# An antibody Fv against a Babesia HEAT-like repeat protein

The target is the Babesia protein annotated as bifunctional PBS lyase HEAT-like repeat/Armadillo-like helical/Armadillo-type fold, or possibly one domain of it.

Target sequence: MDSIEKLVEGFDKLDGFSKPSADILEGILLRNDVKLSTQLRALYYCRDLDIGDCTRILKAALNIHFDTFLRHEIAYVLGQAGCVDAGDVLANLLFDINEDPMVRHEAAEALAALGDTKYIELVKLLSVNVMV

Starting Fv, numbered sequentially along each chain: VH: DVQLQESGPSLVKPSQTLSLTCSVTGDSIRSDKWSWIRKFPGNRLEYMGYVGYEDRTYYNPSLKSRISITRDTSKNQYYLDLNSVTTEDTATYYCANGYLNYWGQGTLVTVSA VL: DIVLTQSPATLSVTPGNSVSLSCRASQSVSLNLHWYQQKSHESPRLLIKYLILLESGIPSRFRGRGRGTRFRLSINSVETEDFGMYFCQQRYTRNLTFGGGTKLEIK

Backbone model:
């Protein structure tokens, strides 16, 4: 069993006062040799980080991972965790024609979830400009 | 936040390889794609290419196989190598991130005998 | 390659007046059109991304508009620090291209 896998399995035993640190989660999420299920568990723990750390780590993870499902879930977490500074990162996903349509769709959902009116207007403008 | 700085020679002879370094501070270079852009005399800007995830690259077709962009994540640096330069490669060279919202200060490289 | 054609090449204006700079793309770039300012001896500075989004710290007198292949940058009540070069740039394809620039100068 991978030592990273054992480390992440240990997180489930932490209470609300002993959550994994940003450094630990960053160390896992910036690896490309960790299996998808372990990466997803580490990703969902990022929701409990300070918004600045969550945004920084997940922005970096998007440049490392190209598994469609993981990328989709990163975009989802950015919106769900209220990462208000992730607007540019999510817009970059949405406007990348080489990005998987499911990831692009989730980026639009995350922008809407963040609630910043300028990005909501951008998403609306895209809908008028481009046939879905 | 993110700061980029170019370094390398200011003068290169024709037929040689132009080699530049970009040092990045304030974030890990794993967090973005990293680009080179050049500005010719007369204010024409040309996108040269990038290096990103897993050392994947994109190069401007006009530079054909003369260009190489590489990175060293342990030094937080990335590099431009442009082979077989001519006087037409004289320009100010900028490093920037993939979305071109962070730029280095630029470095003038003159190609002259 | 997507060619961006900027006009005029030079635009002379008295401070306090408003201007509009044109950028035309050889094909649709959707909203993936961006504007940069470059003053003498400085690096390019991103002003507007994705047609309409002001970069942080950019004054609201700058406005982007357009659709498809025709784009404009408006500067309301030009200030003396606004003089310099302006470039449009597309990121619709990985082969990013810039317009030839418009020089905004004092009349």
């Amino acid at each position: 069993m991978d030592s990273i896998e054992k480390l992440v399995e240990g997180f489930d035993k932490l209470d609300g006062f002993s959550k994994p640190s940003a450094d630990i989660l960053e160390g896992i999420l910036l690896r490309n040799d960790v299996k998808l299920s372990t990466q997803l568990r580490a990703l969902y723990y990022c929701r409990d980080l300070d918004i600045g750390d969550c945004t920084r780590i997940l922005k970096a993870a998007l440049n490392i991972h190209f598994d469609t499902f993981l990328r989709h879930e990163i975009a989802y977490v950015l919106g769900q965790a209220g990462c208000v500074d992730a607007g540019d990162v999510l817009a970059n996903l949405l406007f990348d024609i080489n990005e998987d349509p499911m990831v692009r769709h989730e980026a639009a959902e995350a922008l809407a979830a963040l609630g910043d009116t300028k990005y909501i207007e951008l998403v609306k403008l895209l809908s008028v400009n481009v046939m879905v | 936040d993110v700061q980029l700085q170019e370094s390398g020679p200011s003068l290169v002879k024709p037929s040689q390889t132009l080699s530049l370094t970009c040092s990045v501070t304030g974030d890990s270079i794993r967090s973005d794609k990293w680009s080179w852009i050049r500005k010719f005399p007369g204010n024409r800007l040309e996108y040269m290419g990038y290096v990103g995830y897993e050392d994947r690259t994109y190069y401007n077709p006009s530079l054909k196989s003369r260009i190489s962009i590489t990175r060293d994540t342990s030094k937080n640096q990335y590099y431009l190598d442009l082979n077989s330069v001519t006087t037409e490669d004289t320009a100010t060279y900028y490093c920037a991130n993939g979305y071109l919202n962070y730029w280095g200060q630029g470095t003038l490289v003159t190609v002259s005998a | 390659d997507i060619v961006l054609t900027q006009s005029p090449a030079t635009l002379s204006v008295t401070p306090g007046n408003s201007v509009s700079l044109s950028c035309r793309a050889s094909q649709s770039v959707s909203l993936n059109l961006h504007w940069y300012q470059q003053k003498s001896h400085e690096s390019p500075r991103l002003l507007i991304k994705y047609l309409i989004l002001l970069e942080s710290g950019i004054p609201s007198r700058f406005r982007g508009r357009g659709r498809g292949t025709r784009f404009r940058l408006s500067i309301n009540s030009v200030e003396t620090e606004d003089f310099g070069m302006y470039f449009c740039q597309q990121r619709y394809t990985r082969n990013l291209t810039f317009g030839g620039g418009t020089k905004l100068e004092i009349k």

All structures and outcomes here are computed predictions, and no affinity has been measured.

## CDR-H1 and CDR-L3

The first variant changes heavy-chain arginine 30 to isoleucine and light-chain tyrosine 92 to aspartate. The arginine grazes target Asn63, while the tyrosine rests against target Ile97. The short version for this pair: likely better binding. Ile30 now meets target Ile64, and Asp92 keeps only a faint contact with Ile97. Pairing two hydrophobic side chains plausibly helps, but neither mutation is tested alone. Both enter the working design.

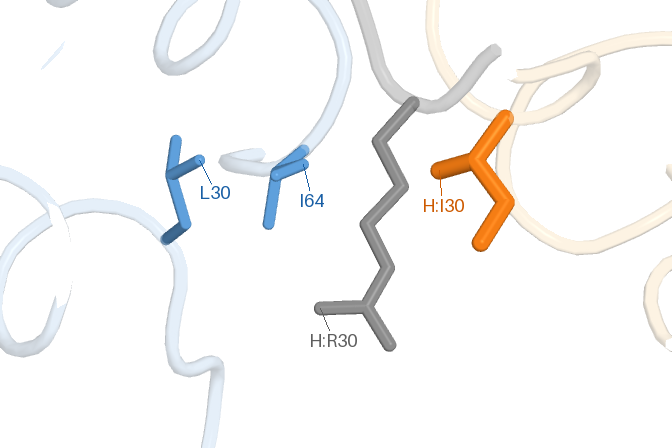
Heavy-chain arginine 30 to isoleucine near target Leu30 and Ile64, with the old side chain gray, the new one orange and target residues blue. In every panel, a dashed line is a polar contact in that particular model; the text goes by what most predictions agree on, which may be fewer bonds.

## CDR-L2 and the helical face

Next, light-chain isoleucine 52 becomes alanine. The isoleucine lies against target Glu121, Leu122 and Leu125, all in a helix. Our model suggests that this mutation severely hinders recognition of the target. The variant cannot be placed reliably, so its contacts are unknown. Alanine is probably too short to cover the two leucines, and the working design keeps Ile52.

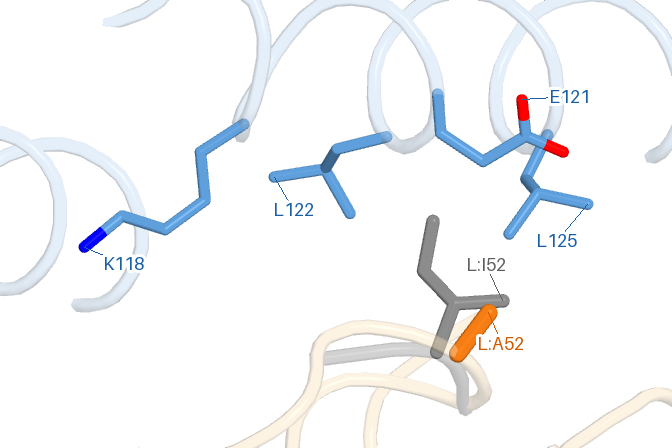
Light-chain isoleucine 52 to alanine, with target Lys118, Glu121, Leu122 and Leu125.

## Contacts around target Phe66 and Asn92

Two heavy-chain mutations come together: arginine 56 to tyrosine and tyrosine 99 to asparagine. Arg56 leans on target Phe66, and Tyr99, in CDR-H3, on target Asn92. The pair is worth a look, because it is predicted to impair binding greatly. No trustworthy arrangement of the complex emerges. Losing the broad ring at position 99 could be responsible, though this variant cannot separate the two changes. Neither is kept.

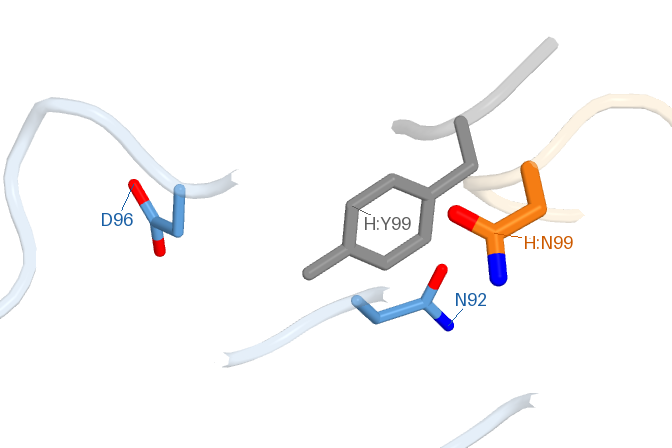
Heavy-chain tyrosine 99 to asparagine, with target Asn92 and Asp96.

In the light chain, we change leucine 31 to valine and tyrosine 50 to arginine. Leu31 touches target Phe95, Leu125 and Leu126. Tyr50 covers target Ala91, Phe95 and Leu122 and hydrogen-bonds to target Asn92. Once these mutations are introduced, the modelled interaction weakens sharply. The binding geometry becomes uncertain, and the pair is dropped. Valine shortens one hydrophobic contact while arginine brings charge to a largely nonpolar patch, and either could be costly.

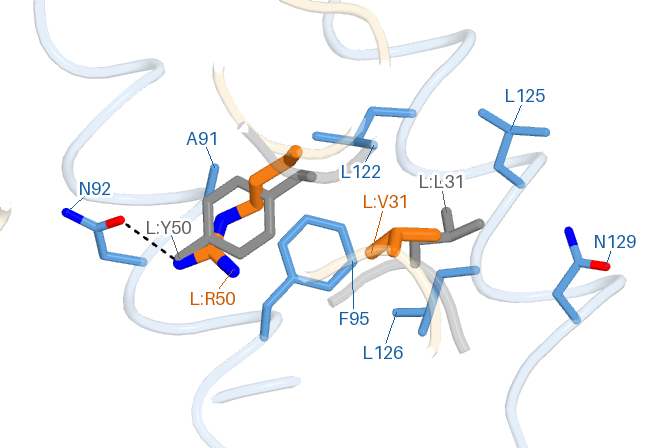
Light-chain leucine 31 to valine and tyrosine 50 to arginine, with target Ala91, Asn92, Phe95, Leu122, Leu125, Leu126 and Asn129.

## Around target Asn63 and Ile64

This variant combines heavy-chain serine 31 to glycine, heavy-chain glycine 98 to tyrosine and light-chain serine 30 to aspartate. Ser31 hydrogen-bonds through its backbone to target Asn63, Gly98 has no lasting target contact, and Ser30 brushes target Leu126 and Asn129. The short version for the trio: likely no change.

Gly31 preserves the hydrogen bond, which makes sense for a bond that needs no side chain. Tyr98 finds no steady partner, and Asp30 stays marginal. Elsewhere, heavy-chain Tyr53 loses contact with target Asn63, and light-chain Tyr50 with target Leu122. The working design is unchanged.

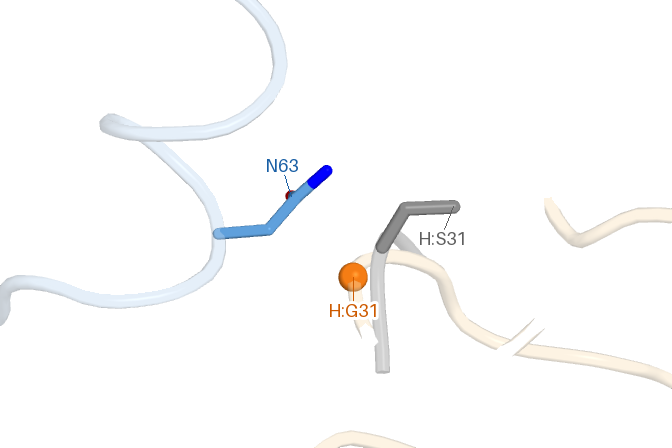
Heavy-chain serine 31 to glycine, with target Asn63.

Now heavy-chain tyrosine 53 becomes leucine and heavy-chain tyrosine 99 becomes tryptophan. Tyr53 lies across target Asn63, Ile64 and Phe66 and hydrogen-bonds to the Ile64 backbone, while Tyr99 meets target Asn92. Our model suggests that the pair strongly hinders recognition, and it offers no dependable structure. Leucine lacks both the ring and the hydroxyl, and tryptophan may be too bulky for its site. We cannot apportion the loss, and both tyrosines stay.

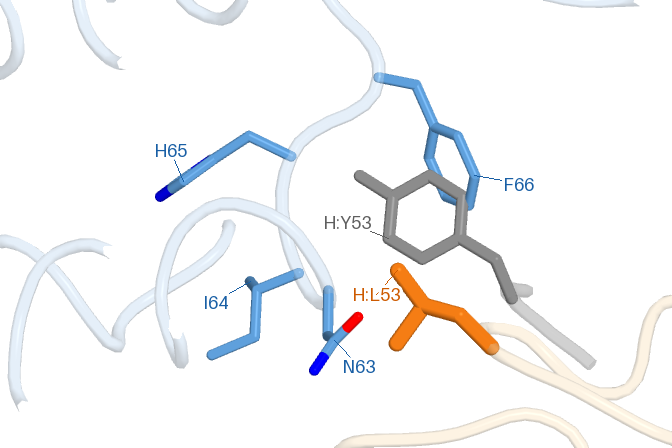
Heavy-chain tyrosine 53 to leucine, with target Asn63, Ile64, His65 and Phe66.

## CDR-H2 beside target Phe66

Here the only mutation is heavy-chain arginine 56 to aspartate, at the position resting on target Phe66. It is worth a look, because it improves predicted binding. Asp56 still touches Phe66, while heavy-chain Tyr53 gains contact with target Asn32 and gives up target Asn63 and Phe66. The shorter side chain or reversed charge may let the loop settle differently, but no new salt bridge explains the gain. Asp56 joins the working design.

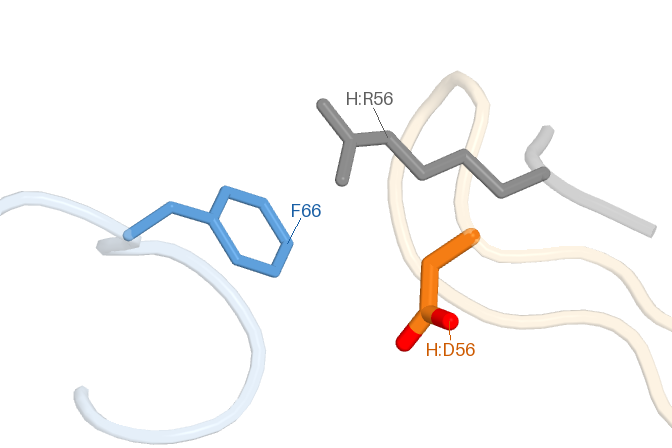
Heavy-chain arginine 56 to aspartate, with target Phe66.

## CDR-H3 and the edge of CDR-L1

We next pair heavy-chain tyrosine 99 to glutamine with light-chain serine 30 to tyrosine. Tyr99 sits against target Asn92, and Ser30 just reaches target Leu126. Once both are introduced, the computed interaction weakens greatly. Gln99 still contacts Asn92, and Tyr30 holds no steady target contact. A flexible amide may be a poor substitute for a ring, although Tyr30 could also contribute. The variant is set aside.

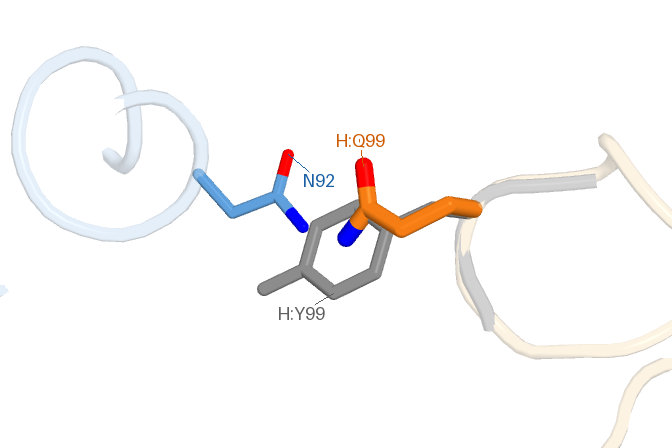
Heavy-chain tyrosine 99 to glutamine, with target Asn92.

Heavy-chain tyrosine 99 to asparagine now appears alone, again replacing the ring beside target Asn92. The short version for this mutation: likely much worse binding. Asn99 forms a hydrogen bond to Asn92, yet that evidently does not make up for the tyrosine. An exposed hydrogen bond competes with water and may be worth less than a ring's broad surface. This mutation could by itself account for the earlier loss alongside Tyr56. Tyr99 remains.

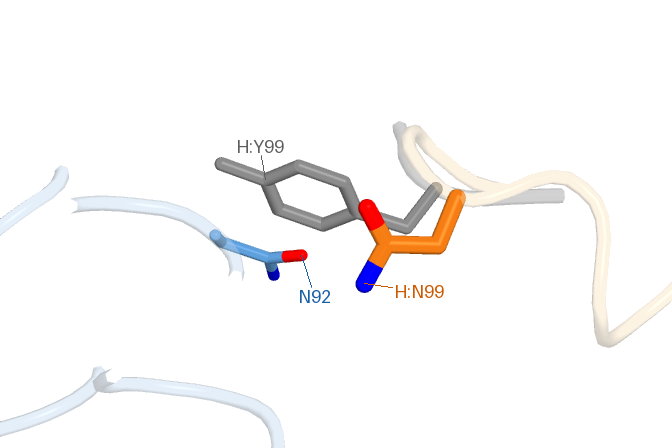
Heavy-chain tyrosine 99 to asparagine, with target Asn92.

The following variant changes heavy-chain asparagine 101 to aspartate and light-chain serine 30 to glycine. Asn101 has no regular target partner, and Ser30 only skims target Leu126. Our model suggests that the pair does not appreciably affect recognition. Neither new residue holds a target contact, so there was probably little to lose or gain. The working design stays as it is.

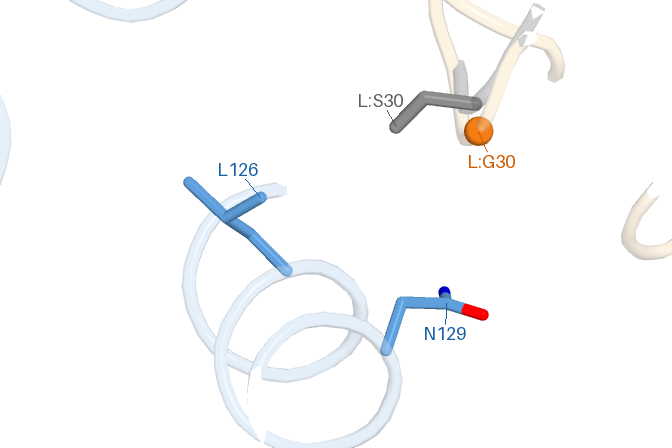
Light-chain serine 30 to glycine, with target Leu126 and Asn129.

## The rim of the interface

Three mutations follow: heavy-chain lysine 33 to serine, light-chain leucine 53 to valine and light-chain threonine 93 to valine. Lys33 grazes target Asn63, Leu53 nestles against target Lys118, Tyr119 and Leu122, and Thr93 brushes target Ile97. The set is worth a look, because it is expected to impair binding severely.

Both valines keep their predecessors' partners, while Ser33 has no steady contact. In the heavy chain, Ser31 trades its backbone hydrogen bond to target Asn63 for simple contact. Tyr53 loses its hydrogen bond and packing with target Asn32 but regains target Phe66, and Tyr50 gains a hydrogen bond to target Asn98. This rearrangement, or a looser fit by valine, may explain the loss. None of the three is retained.

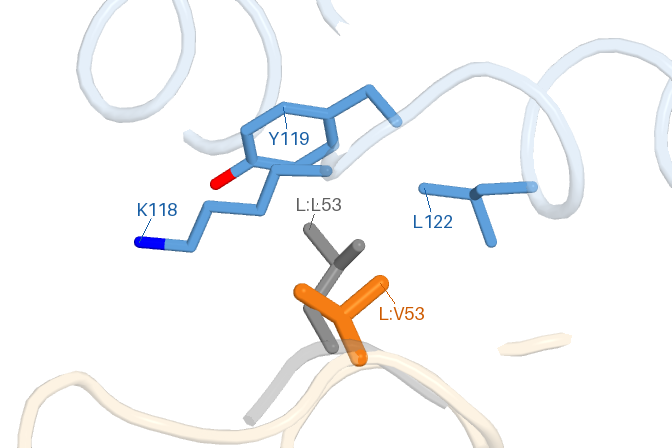
Light-chain leucine 53 to valine, with target Lys118, Tyr119 and Leu122.

Another variant combines heavy-chain threonine 57 to asparagine, heavy-chain leucine 100 to phenylalanine and light-chain serine 30 to glycine. Only Ser30 reaches the target, lightly touching Leu126. Once these mutations are introduced, the predicted interaction strengthens.

None of the new residues steadily contacts the target. However, heavy-chain Tyr53 regains target Phe66, and light-chain Arg94 now meets target Asn98. The benefit may therefore come indirectly, through loop positioning, and no single mutation can be credited. All three enter the working design.

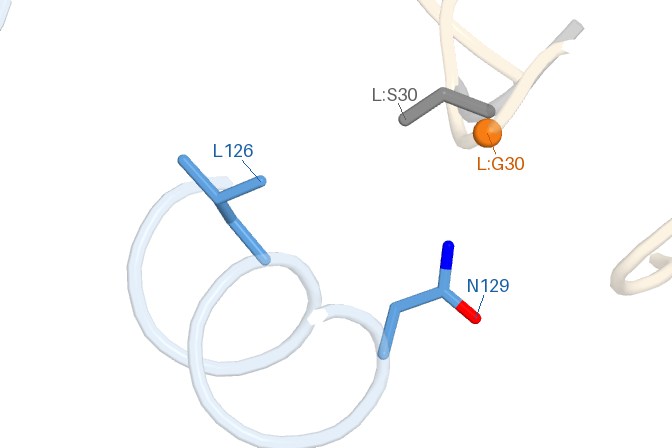
Light-chain serine 30 to glycine, with target Leu126 and Asn129.

## Polar contacts across both chains

Heavy-chain glutamate 54, which hydrogen-bonds to target Asn32, is changed to leucine. The short version for this mutation: likely no change in binding. Leu54 cannot make that bond and only grazes Asn32, which suggests that the bond contributes little on balance. The working design keeps Glu54.

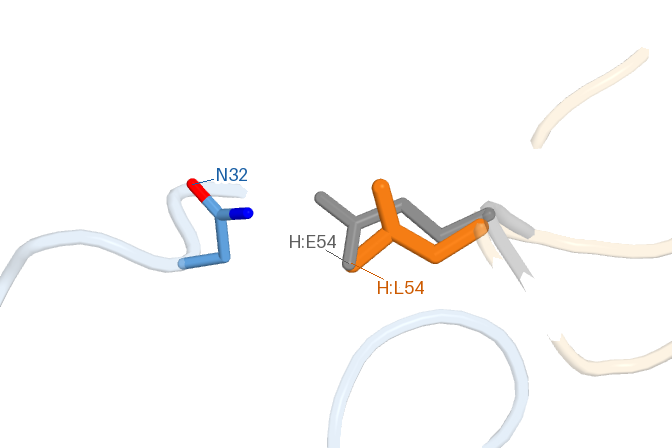
Heavy-chain glutamate 54 to leucine, with target Asn32.

We then combine heavy-chain serine 31 to threonine, light-chain lysine 49 to tyrosine and light-chain arginine 91 to phenylalanine. Ser31 makes the backbone hydrogen bond to target Asn63, the framework residue Lys49 forms a salt bridge with target Asp88, and Arg91 skims target Ile97. Our model suggests that the trio badly hinders recognition, leaving the Fv's placement unresolved. Tyrosine cannot form the salt bridge, which is one plausible cause, but threonine's branching or the loss of Arg91 may also matter. All three are discarded.

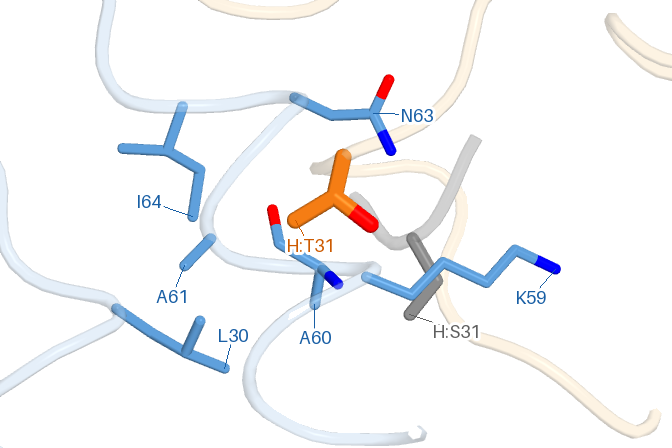
Heavy-chain serine 31 to threonine, laid onto the earlier design's pose, with target Leu30, Lys59, Ala60, Ala61, Asn63 and Ile64.

This variant changes heavy-chain tyrosine 99 to glutamate and light-chain tyrosine 50 to phenylalanine. Both tyrosines meet target Asn92, Tyr50 through a hydrogen bond, and Tyr50 also covers target Ala91, Phe95 and Leu122. The pair is worth a look, because it greatly impairs modelled binding.

Glu99 keeps contact with Asn92, hydrogen-bonds to it and adds a salt bridge with target Lys59. Phe50 touches the same residues as before but loses its hydrogen bond. New polar bonds again seem unable to replace Tyr99, though the missing hydroxyl at position 50 may share the blame. Neither mutation is kept.

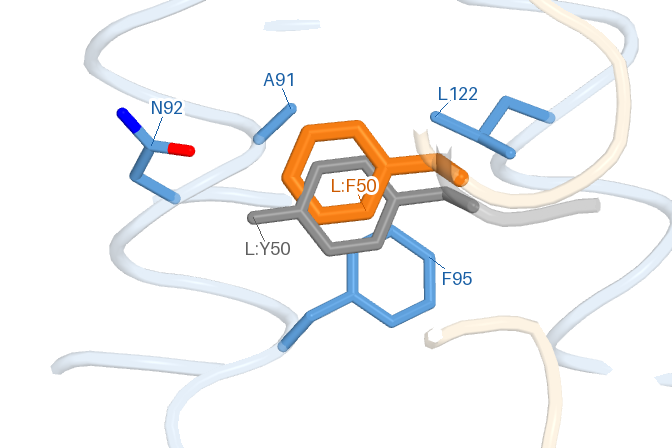
Light-chain tyrosine 50 to phenylalanine, with target Ala91, Asn92, Phe95 and Leu122.

## The whole interface

The best design overall carries heavy-chain Ile30, Asp56, Asn57 and Phe100, with light-chain Gly30 and Asp92. It is predicted to bind far better than the starting Fv, although its modelled interface is only moderately confident.

Final sequence: VH: DVQLQESGPSLVKPSQTLSLTCSVTGDSIISDKWSWIRKFPGNRLEYMGYVGYEDDNYYNPSLKSRISITRDTSKNQYYLDLNSVTTEDTATYYCANGYFNYWGQGTLVTVSA VL: DIVLTQSPATLSVTPGNSVSLSCRASQSVGLNLHWYQQKSHESPRLLIKYLILLESGIPSRFRGRGRGTRFRLSINSVETEDFGMYFCQQRDTRNLTFGGGTKLEIK

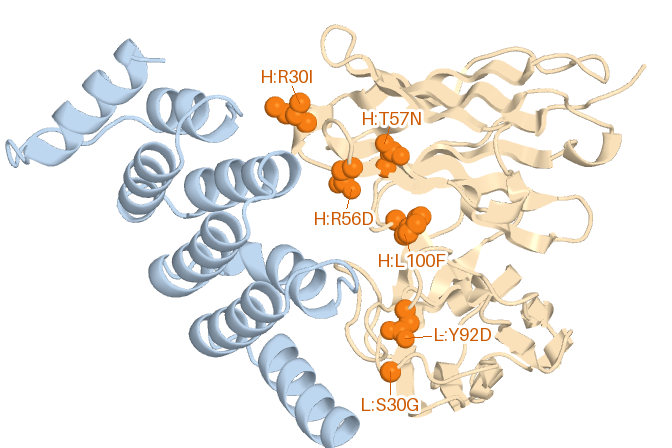
The final complex, with the target pale blue, the binder pale orange and the side chains that differ from the start as orange spheres.

## What this target wants from a binder

On the helical patch formed by target Phe95, Leu122, Leu125 and Leu126, the predictions favor full-sized hydrophobic side chains. Light-chain Ile52 has the most direct support, while light-chain Leu31, Tyr50 and nearby Leu53 are implicated only through combined mutations. Around target Asn92 they favor tyrosines, especially heavy-chain Tyr99, where every variant with a replacement fares much worse. Light-chain Lys49 also seems worth keeping opposite target Asp88.

Near target Asn32, Asn63, Ile64 and Phe66, the favored design keeps heavy-chain Tyr53 and the backbone hydrogen bond from heavy-chain position 31. Aspartate is preferred to arginine at heavy-chain position 56. There appears to be more freedom at heavy-chain position 54 and light-chain position 30, and changes outside direct contact can help.

The predictions argue against trimming the hydrophobic contacts, and against giving up a well-placed aromatic ring for an extra hydrogen bond or salt bridge.